Mutating a helical minibinder against ribosomal protein uS12

This site on the small ribosomal subunit protein uS12 of Methanothrix thermoacetophila is crowded with arginine and lysine, with aromatic and aliphatic side chains scattered among them. A binder has to cover the nonpolar surface while offering partners to any charges it shields from water. All structures and binding effects described here are computed, and none has been measured.

Target sequence: MPMGINAARKMEDDWKKLRWSDPHYCRRALGLKVKADPLGGAPRARGIVLEKVGVEAKQPNSAIRKCVRIQLIKNGRQVTAFCPGDGAIGFIDEHDEVVVERIGGRMGRSMGDIPGVRFKVVAVNNVSLEEMVSGRKEKPVR

Starting 81-residue minibinder: DIYELIGIVLELAMEGESPDTLYDMVANAIEESEEIEDLRELRRFVRSKEFRRIMSEEDVRKLEIMVDNYERYLERKRRRQ

Backbone model:
Amino acid sequence: MPMGINAARKMEDDWKKLRWSDPHYCRRALGLKVKADPLGGAPRARGIVLEKVGVEAKQPNSAIRKCVRIQLIKNGRQVTAFCPGDGAIGFIDEHDEVVVERIGGRMGRSMGDIPGVRFKVVAVNNVSLEEMVSGRKEKPVR
Amino acid sequence: DIYELIGIVLELAMEGESPDTLYDMVANAIEESEEIEDLRELRRFVRSKEFRRIMSEEDVRKLEIMVDNYERYLERKRRRQ
């Protein structure tokens, strides 16, 4: 149920007096804040590709952006990562090990390419994706 | 619990939490959703006046798109199973 004006008043009263003094509530809130960053503050993380997915860009742009669903090695969490570059998705297969980083750094949560996708692939099996897209390197066999 | 997350996001906003953190909390909830009903609740929250008071219109639109994309992803995944 969405909150109305009466619920907002009640919550304000509660958090002024009691809620933030409850250690269980504080632990849950802190836990949700920590979970919000799957990379845990790290600039990059390694993961295993689970599947390729298509993500629709904003309405004015009808293009389907190619992404991968990955499972991060360090914490087992699943995230969606964009595959930058034309044909980049062709260098990535299920079960490949990839390195991902946050799109646009701290100030730019989205560089305008894919609203709502927070991560991008930068390496596949320890080879730079950018180098493979440019033709300067080949995908390793394994 | 989706309603617990929503409540915590609003309370952290009242405590002065960074909009970046609040955005990431909602974005993470979208990505972790396994039920279409949770995504619909998140869409309703993202569109709410309460959330728009604490988040820029640009970020609201980004989260709406994210919900739409993930709902389509879950629908496709259910059909393939």

Every mutation is in the binder. Each variant is made from the running best, initially the starting design, and compared with it.

Glutamate 11 to glutamine is predicted to be neutral. Glu11, in helix 1, forms a salt bridge with target Arg19 and a hydrogen bond with target Tyr25. The amide loses both but rests against target Trp15 and Tyr25, which may compensate. The starting design stays.

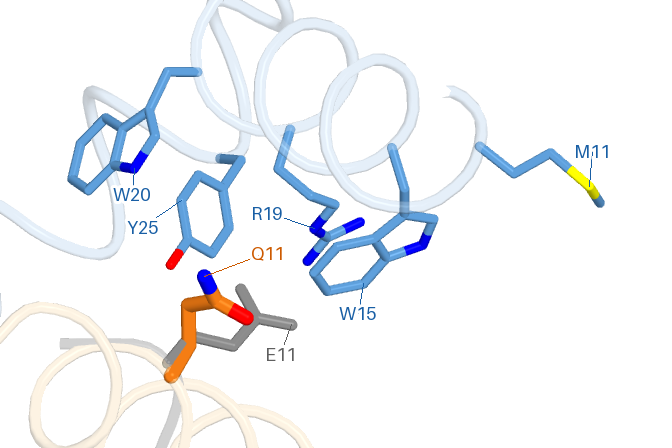
Glutamate 11 to glutamine, with the old side chain gray, the new one orange, and target residues including Trp15, Arg19 and Tyr25 blue. Each close-up shows one of several predicted models, with close polar atoms joined by dashes; the text counts only contacts that most of the models share.

With tyrosine 23 to tryptophan, glutamate 31 to phenylalanine and arginine 72 to leucine, predicted affinity falls sharply. Tyr23 lay against target Arg109, while Glu31 and Arg72 paired with target Arg118 and Glu56. The variant cannot be placed reliably, so the removal of two charge pairs is only a plausible cause.

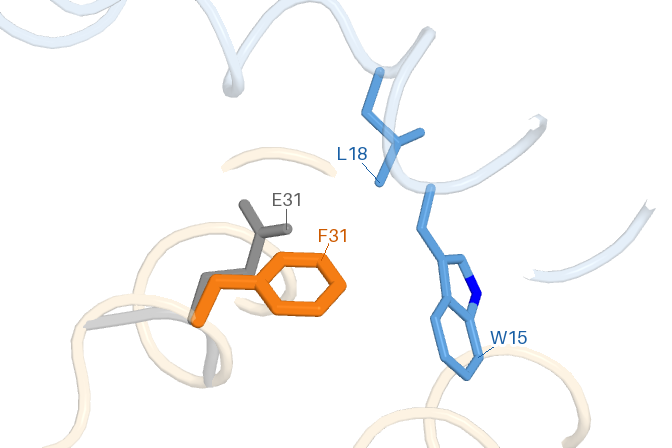
Glutamate 31 to phenylalanine, with the old binder overlaid on the new pose and target Trp15 and Leu18 drawn.

The variant combining glutamate 15 to tryptophan, asparagine 28 to aspartate and tyrosine 70 to asparagine is predicted to bind more weakly. Asp28 gains salt bridges to target Lys35 and Arg77, and Trp15 touches target Lys16 and Trp20. However, Asn70 hardly reaches target Arg69, and two salt bridges to target Arg109 disappear, perhaps outweighing the gains.

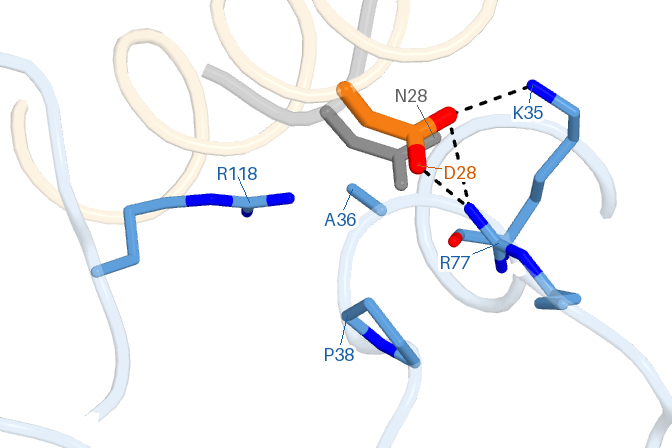
Asparagine 28 to aspartate, with target Lys35, Ala36 and Arg77.

Glycine 7 to phenylalanine, methionine 14 to phenylalanine and arginine 61 to methionine leave predicted affinity about the same. These positions had little contact before. Phe14 now meets target Arg19 and Met61 meets target Lys58, while Phe7 finds no lasting partner. The added contacts appear to offer little, and the mutations are dropped.

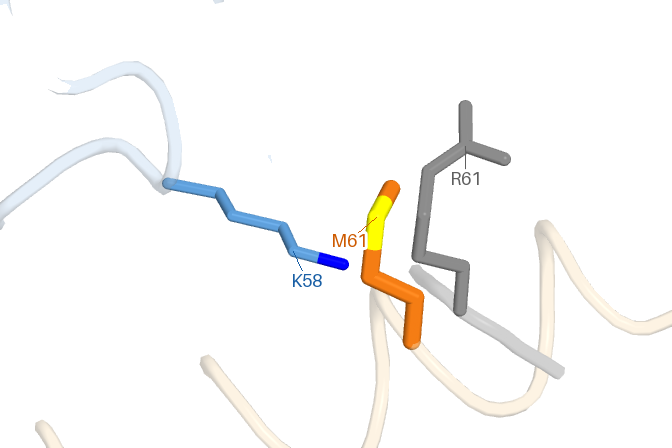
Arginine 61 to methionine, with target Lys58.

Together, aspartate 24 to asparagine, lysine 62 to aspartate and tyrosine 70 to glutamine are predicted to be beneficial, and all enter the running best. In helix 2, Asn24 trades salt bridges with target Arg102 and Arg118 for a hydrogen bond to the latter. In helix 5, Gln70 keeps the hydrogen bond to target Arg69, and Asp62 still touches target Pro115. Reversing the charge at 62 may suit this basic surface, although no mutation is isolated.

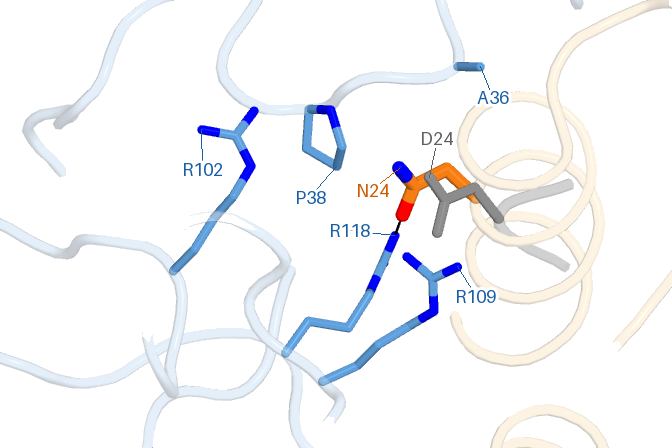
Aspartate 24 to asparagine, with target Ala36, Arg102 and Arg118.

Glutamate 4 to isoleucine, aspartate 62 to phenylalanine and glutamine 70 to tyrosine are expected to make little difference and are not kept. Ile4 gives up the salt bridge to target Arg28 and touches target Tyr25. Phe62 adds contact with target Ser110, and Tyr70 lies along target Arg69 again. Extra packing may balance the lost charges.

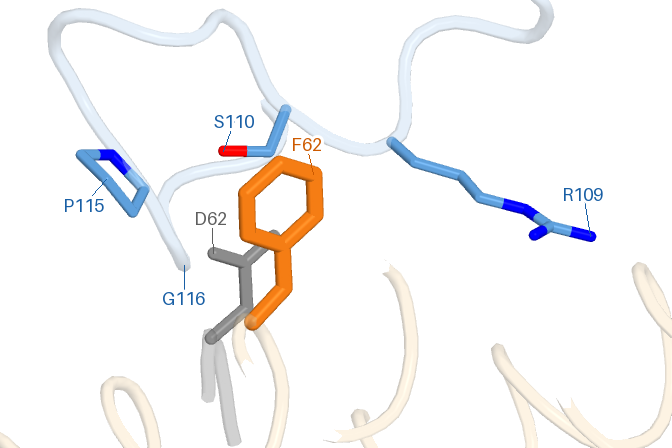
Aspartate 62 to phenylalanine, with target Ser110 and Pro115.

Glutamate 11 to valine with threonine 21 to aspartate is expected to hurt. In the running best, Glu11 hydrogen-bonds to target Trp20, which valine only grazes. Asp21 gains a salt bridge to target Lys33, but the binder shifts and its Ile8 leaves target Tyr25 and Ala29. The new charge pair apparently cannot offset the disturbance to helix 1.

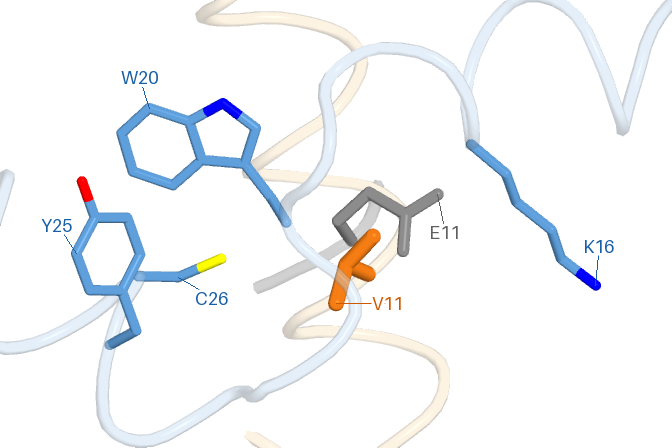
Glutamate 11 to valine, with target Trp20, Tyr25 and Cys26.

For glutamate 4 to tyrosine, isoleucine 8 to valine and aspartate 62 to phenylalanine, predicted affinity falls. Tyr4 hydrogen-bonds to the target backbone at Tyr25 and Ala29 but forfeits the salt bridge to target Arg28. The shorter Val8 no longer reaches target Leu32, while Phe62 touches target Ser110 and Pro115. Thinner packing at 8 and lost negative charge could both contribute.

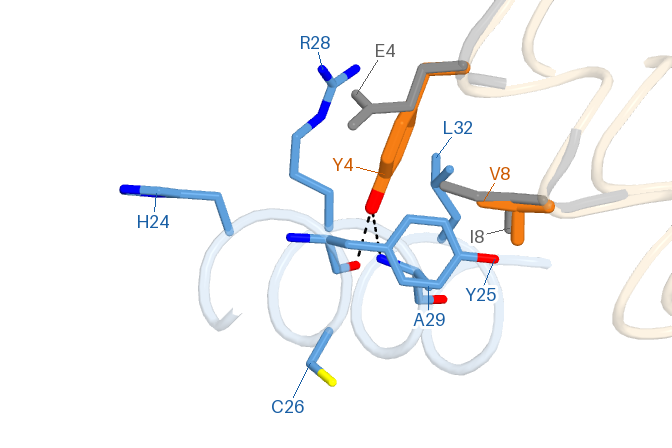
Glutamate 4 to tyrosine and isoleucine 8 to valine, with target Tyr25, Arg28, Ala29 and Leu32.

A variant carrying glutamate 11 to aspartate, glutamate 15 to methionine and asparagine 28 to serine is predicted to bind more tightly and becomes the running best. Asp11 pairs with target Arg19 and hydrogen-bonds to target Tyr25. Met15 settles against target Trp20, where Glu15 had no stable contact, and Ser28 preserves hydrogen bonds to the target's Ala36 backbone and Arg118. Binder Leu12 and Met25 also gain contacts, suggesting that the helices sit more snugly.

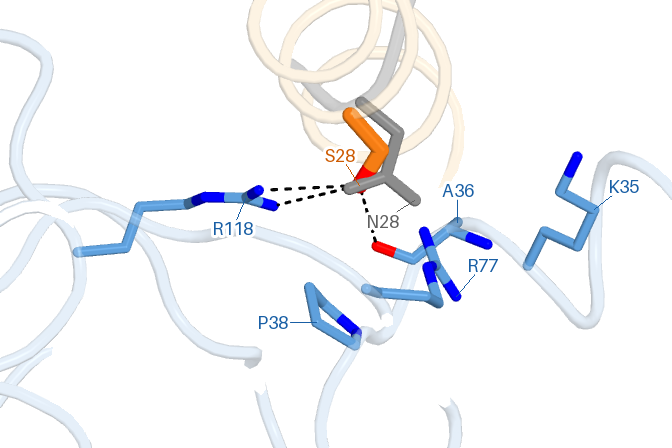
Asparagine 28 to serine, with target Ala36, Arg77 and Arg118.

Methionine 15 to glutamate and methionine 66 to lysine raise predicted affinity, and both are carried forward. The restored Glu15 keeps the contact with target Trp20, so that contact does not require methionine. Lys66 lies against target Gly116 as methionine did and adds a hydrogen bond to its backbone. That bond may outweigh the repulsion from nearby target Arg118, though the two mutations are not separated.

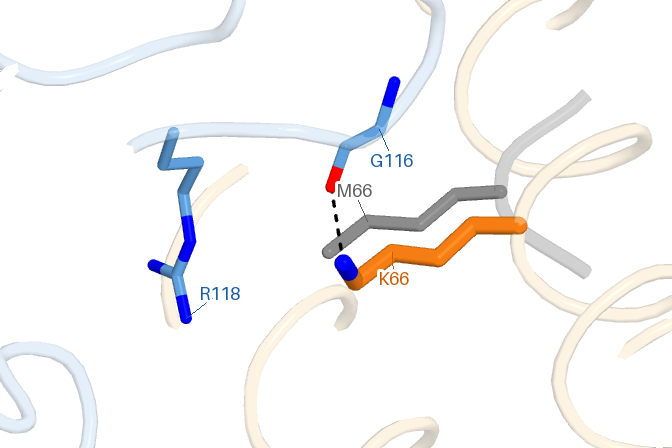
Methionine 66 to lysine, with target Gly116 and Arg118.

Leucine 12 to aspartate plus glutamate 32 to aspartate is predicted to be strongly deleterious. Leu12 sat against target Trp20 and Lys33, and Glu32 paired with target Arg77. No dependable binding arrangement emerges. Burying a carboxylate where leucine lay would carry a cost in lost hydration, making position 12 the likelier cause.

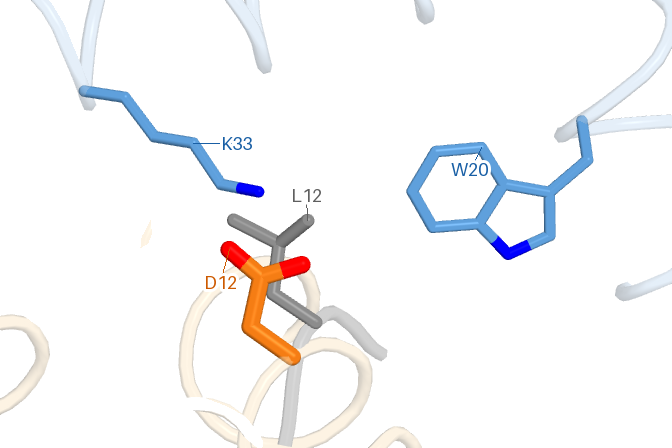
Leucine 12 to aspartate, with target Trp20 and Lys33.

With methionine 14 to tyrosine, methionine 25 to alanine and isoleucine 65 to leucine, the binder is predicted to bind much more weakly. Met25 spanned target Leu32, Lys33 and Ala36, whereas alanine reaches only the first. Tyr14 meets target Lys16 and Leu65 stays on target Pro115. Binder Leu12 and Glu15 also lose target Trp20, consistent with a gap at 25 loosening the surrounding interface.

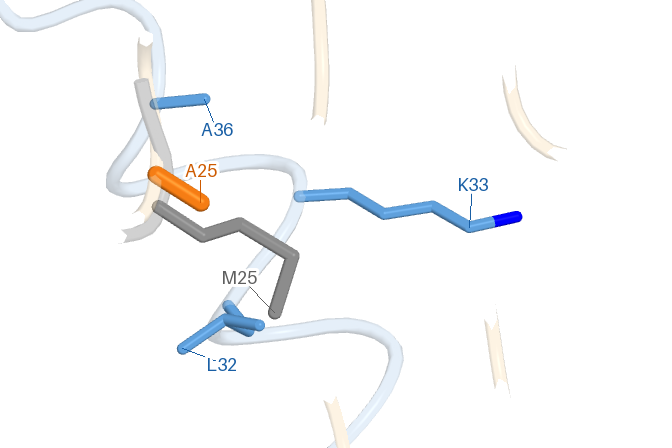
Methionine 25 to alanine, with target Leu32, Lys33 and Ala36.

Methionine 55 to tryptophan and asparagine 69 to tryptophan are predicted to be deleterious. Both original residues only brushed the target. Trp69 now covers target Val55, Pro115, Gly116 and Val117, while Trp55, in a loop, has no steady partner. Binder Asp11 loses its salt bridge to target Arg19, but the contacts do not clearly explain the result.

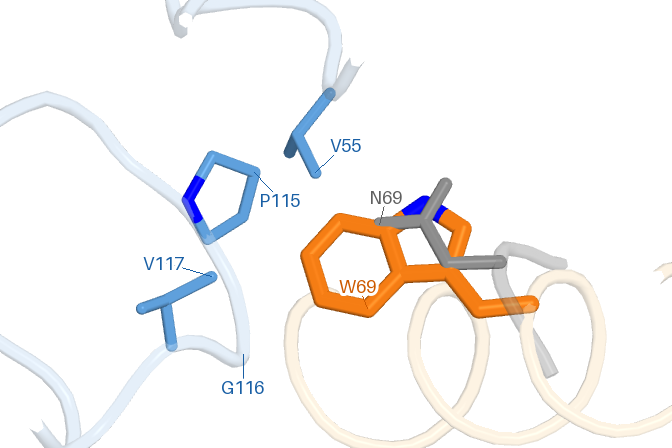
Asparagine 69 to tryptophan, with target Val55, Pro115, Gly116 and Val117.

Aspartate 11 to glutamate with aspartate 62 to histidine is expected to hurt greatly. Asp11 engaged target Arg19, Trp20 and Tyr25, and Asp62 hydrogen-bonded to target Ser110. The new pose is too uncertain to interpret. Earlier designs accommodated Glu11, which casts some suspicion on histidine or on the combination.

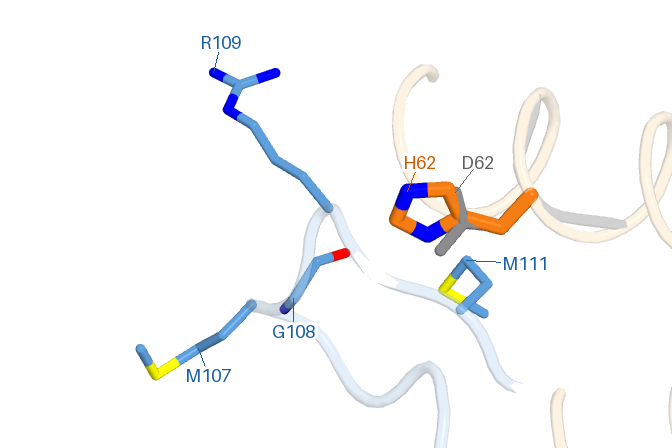
Aspartate 62 to histidine, with the old binder overlaid on the new pose and target Met107, Gly108, Arg109 and Met111 drawn.

After leucine 5 to arginine and asparagine 24 to leucine, predicted affinity falls steeply. Arg5 retains contact with target Leu32 but brings positive charge close to target Arg28 and Lys35. Leu24 cannot hydrogen-bond to target Arg118 and only skims its neighbours. Repulsion and the missing polar partner are both reasonable explanations.

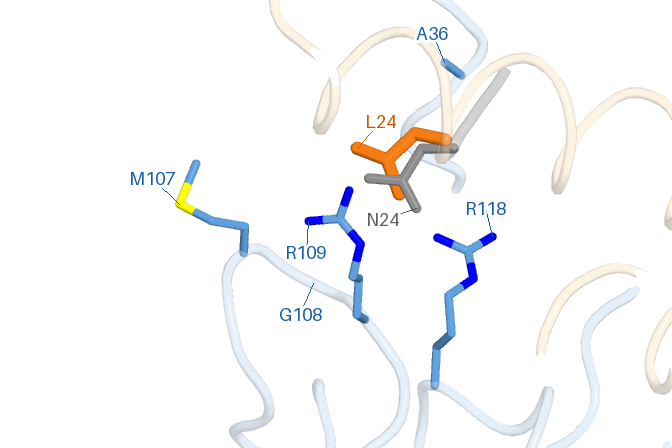
Asparagine 24 to leucine, with target Ala36, Met107, Gly108 and Arg118.

Combining methionine 14 to glutamine, alanine 27 to tryptophan and aspartate 62 to serine is predicted to weaken binding greatly. Ala27 fitted against target Arg118, and tryptophan extends to target Ser110, Gly116 and Val117 as well. Neighbouring binder Ser28 loses its hydrogen bond to target Arg77, possibly through crowding. Ser62 keeps the bond to target Ser110 but lacks the charge, and Gln14 remains peripheral.

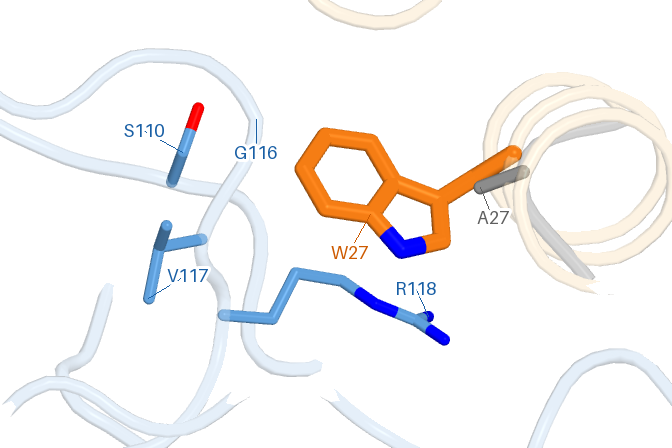
Alanine 27 to tryptophan, with target Ser110, Gly116, Val117 and Arg118.

Glutamate 32 to aspartate alone is expected to help slightly and joins the running best. Either acid pairs with target Arg77, so the contacts leave the small gain unexplained. The result does point to Asp12 as the source of the large predicted loss when those two mutations came together.

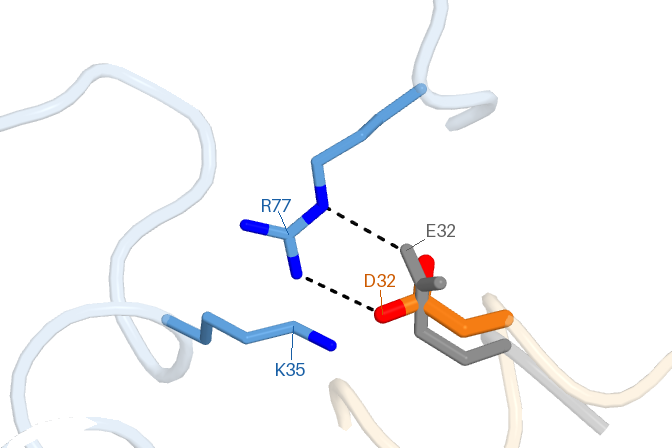
Glutamate 32 to aspartate, with target Lys35 and Arg77.

Glutamate 4 to glutamine leaves predicted affinity essentially unchanged, and Glu4 stays. The amide still lies along target Arg28 and replaces the salt bridge with a hydrogen bond. A polar side chain of this length appears sufficient.

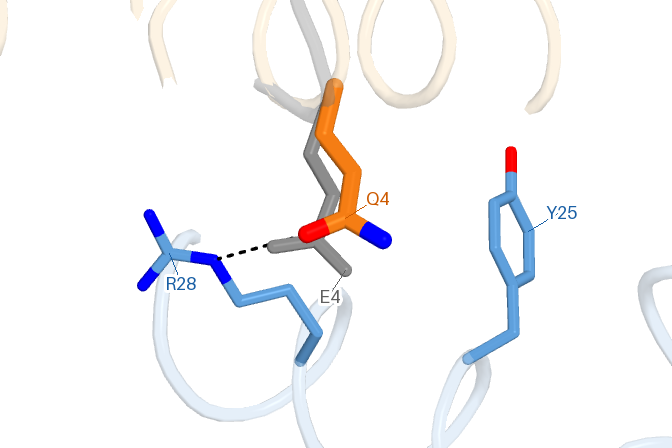
Glutamate 4 to glutamine, with target Tyr25 and Arg28.

With glutamate 4 to isoleucine and aspartate 62 to phenylalanine, the variant is predicted to bind far more weakly. Glu4 paired with target Arg28, and Asp62 engaged target Lys58, Ser110 and Pro115. Their replacements yield no trustworthy pose. Both mutations appeared in an earlier neutral variant alongside Tyr70, so their cost seems to depend on the surrounding sequence.

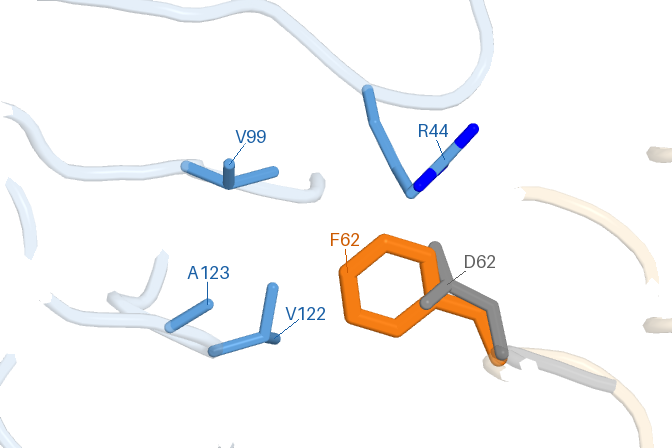
Aspartate 62 to phenylalanine, with the old binder overlaid on the new pose and target Arg44, Val99, Val122 and Ala123 drawn.

The best design overall differs from the start by Asp11, Asn24, Ser28, Asp32, Asp62, Lys66 and Gln70. It is predicted to bind far more tightly than the starting design, and its interface is modelled with confidence.

Final sequence: DIYELIGIVLDLAMEGESPDTLYNMVASAIEDSEEIEDLRELRRFVRSKEFRRIMSEEDVRDLEIKVDNQERYLERKRRRQ

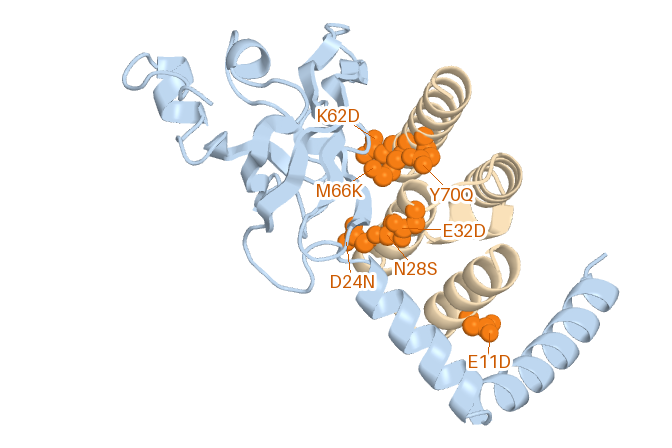
The final complex, with the target pale blue, the binder pale orange and side chains that differ from the start as orange spheres.

The predictions favor a nonpolar patch of binder Leu5, Ile8, Leu12 and Met25 against target Trp20, Tyr25, Ala29, Leu32, Lys33 and Ala36. Around and beyond it they favor acids facing the target's bases: Asp11 with Arg19, Asp20 and Asp59 with Arg109, Glu31 with Arg118, Asp32 with Arg77, and Asp62 with Lys58. Binder position 4 accepts glutamate or glutamine. Helix 2 appears best served by compact residues, polar at 24 and 28 and alanine at 27, while in helix 5 Lys66 and Gln70 supply hydrogen bonds to the target's Gly116 backbone and Arg69.

The predictions disfavor shrinking or charging the nonpolar patch, placing arginine beside target Arg28 and Lys35, and adding tryptophan simply to enlarge the contact area. Most of these preferences are inferred from grouped mutations, so they are firmer as a pattern than at any single position.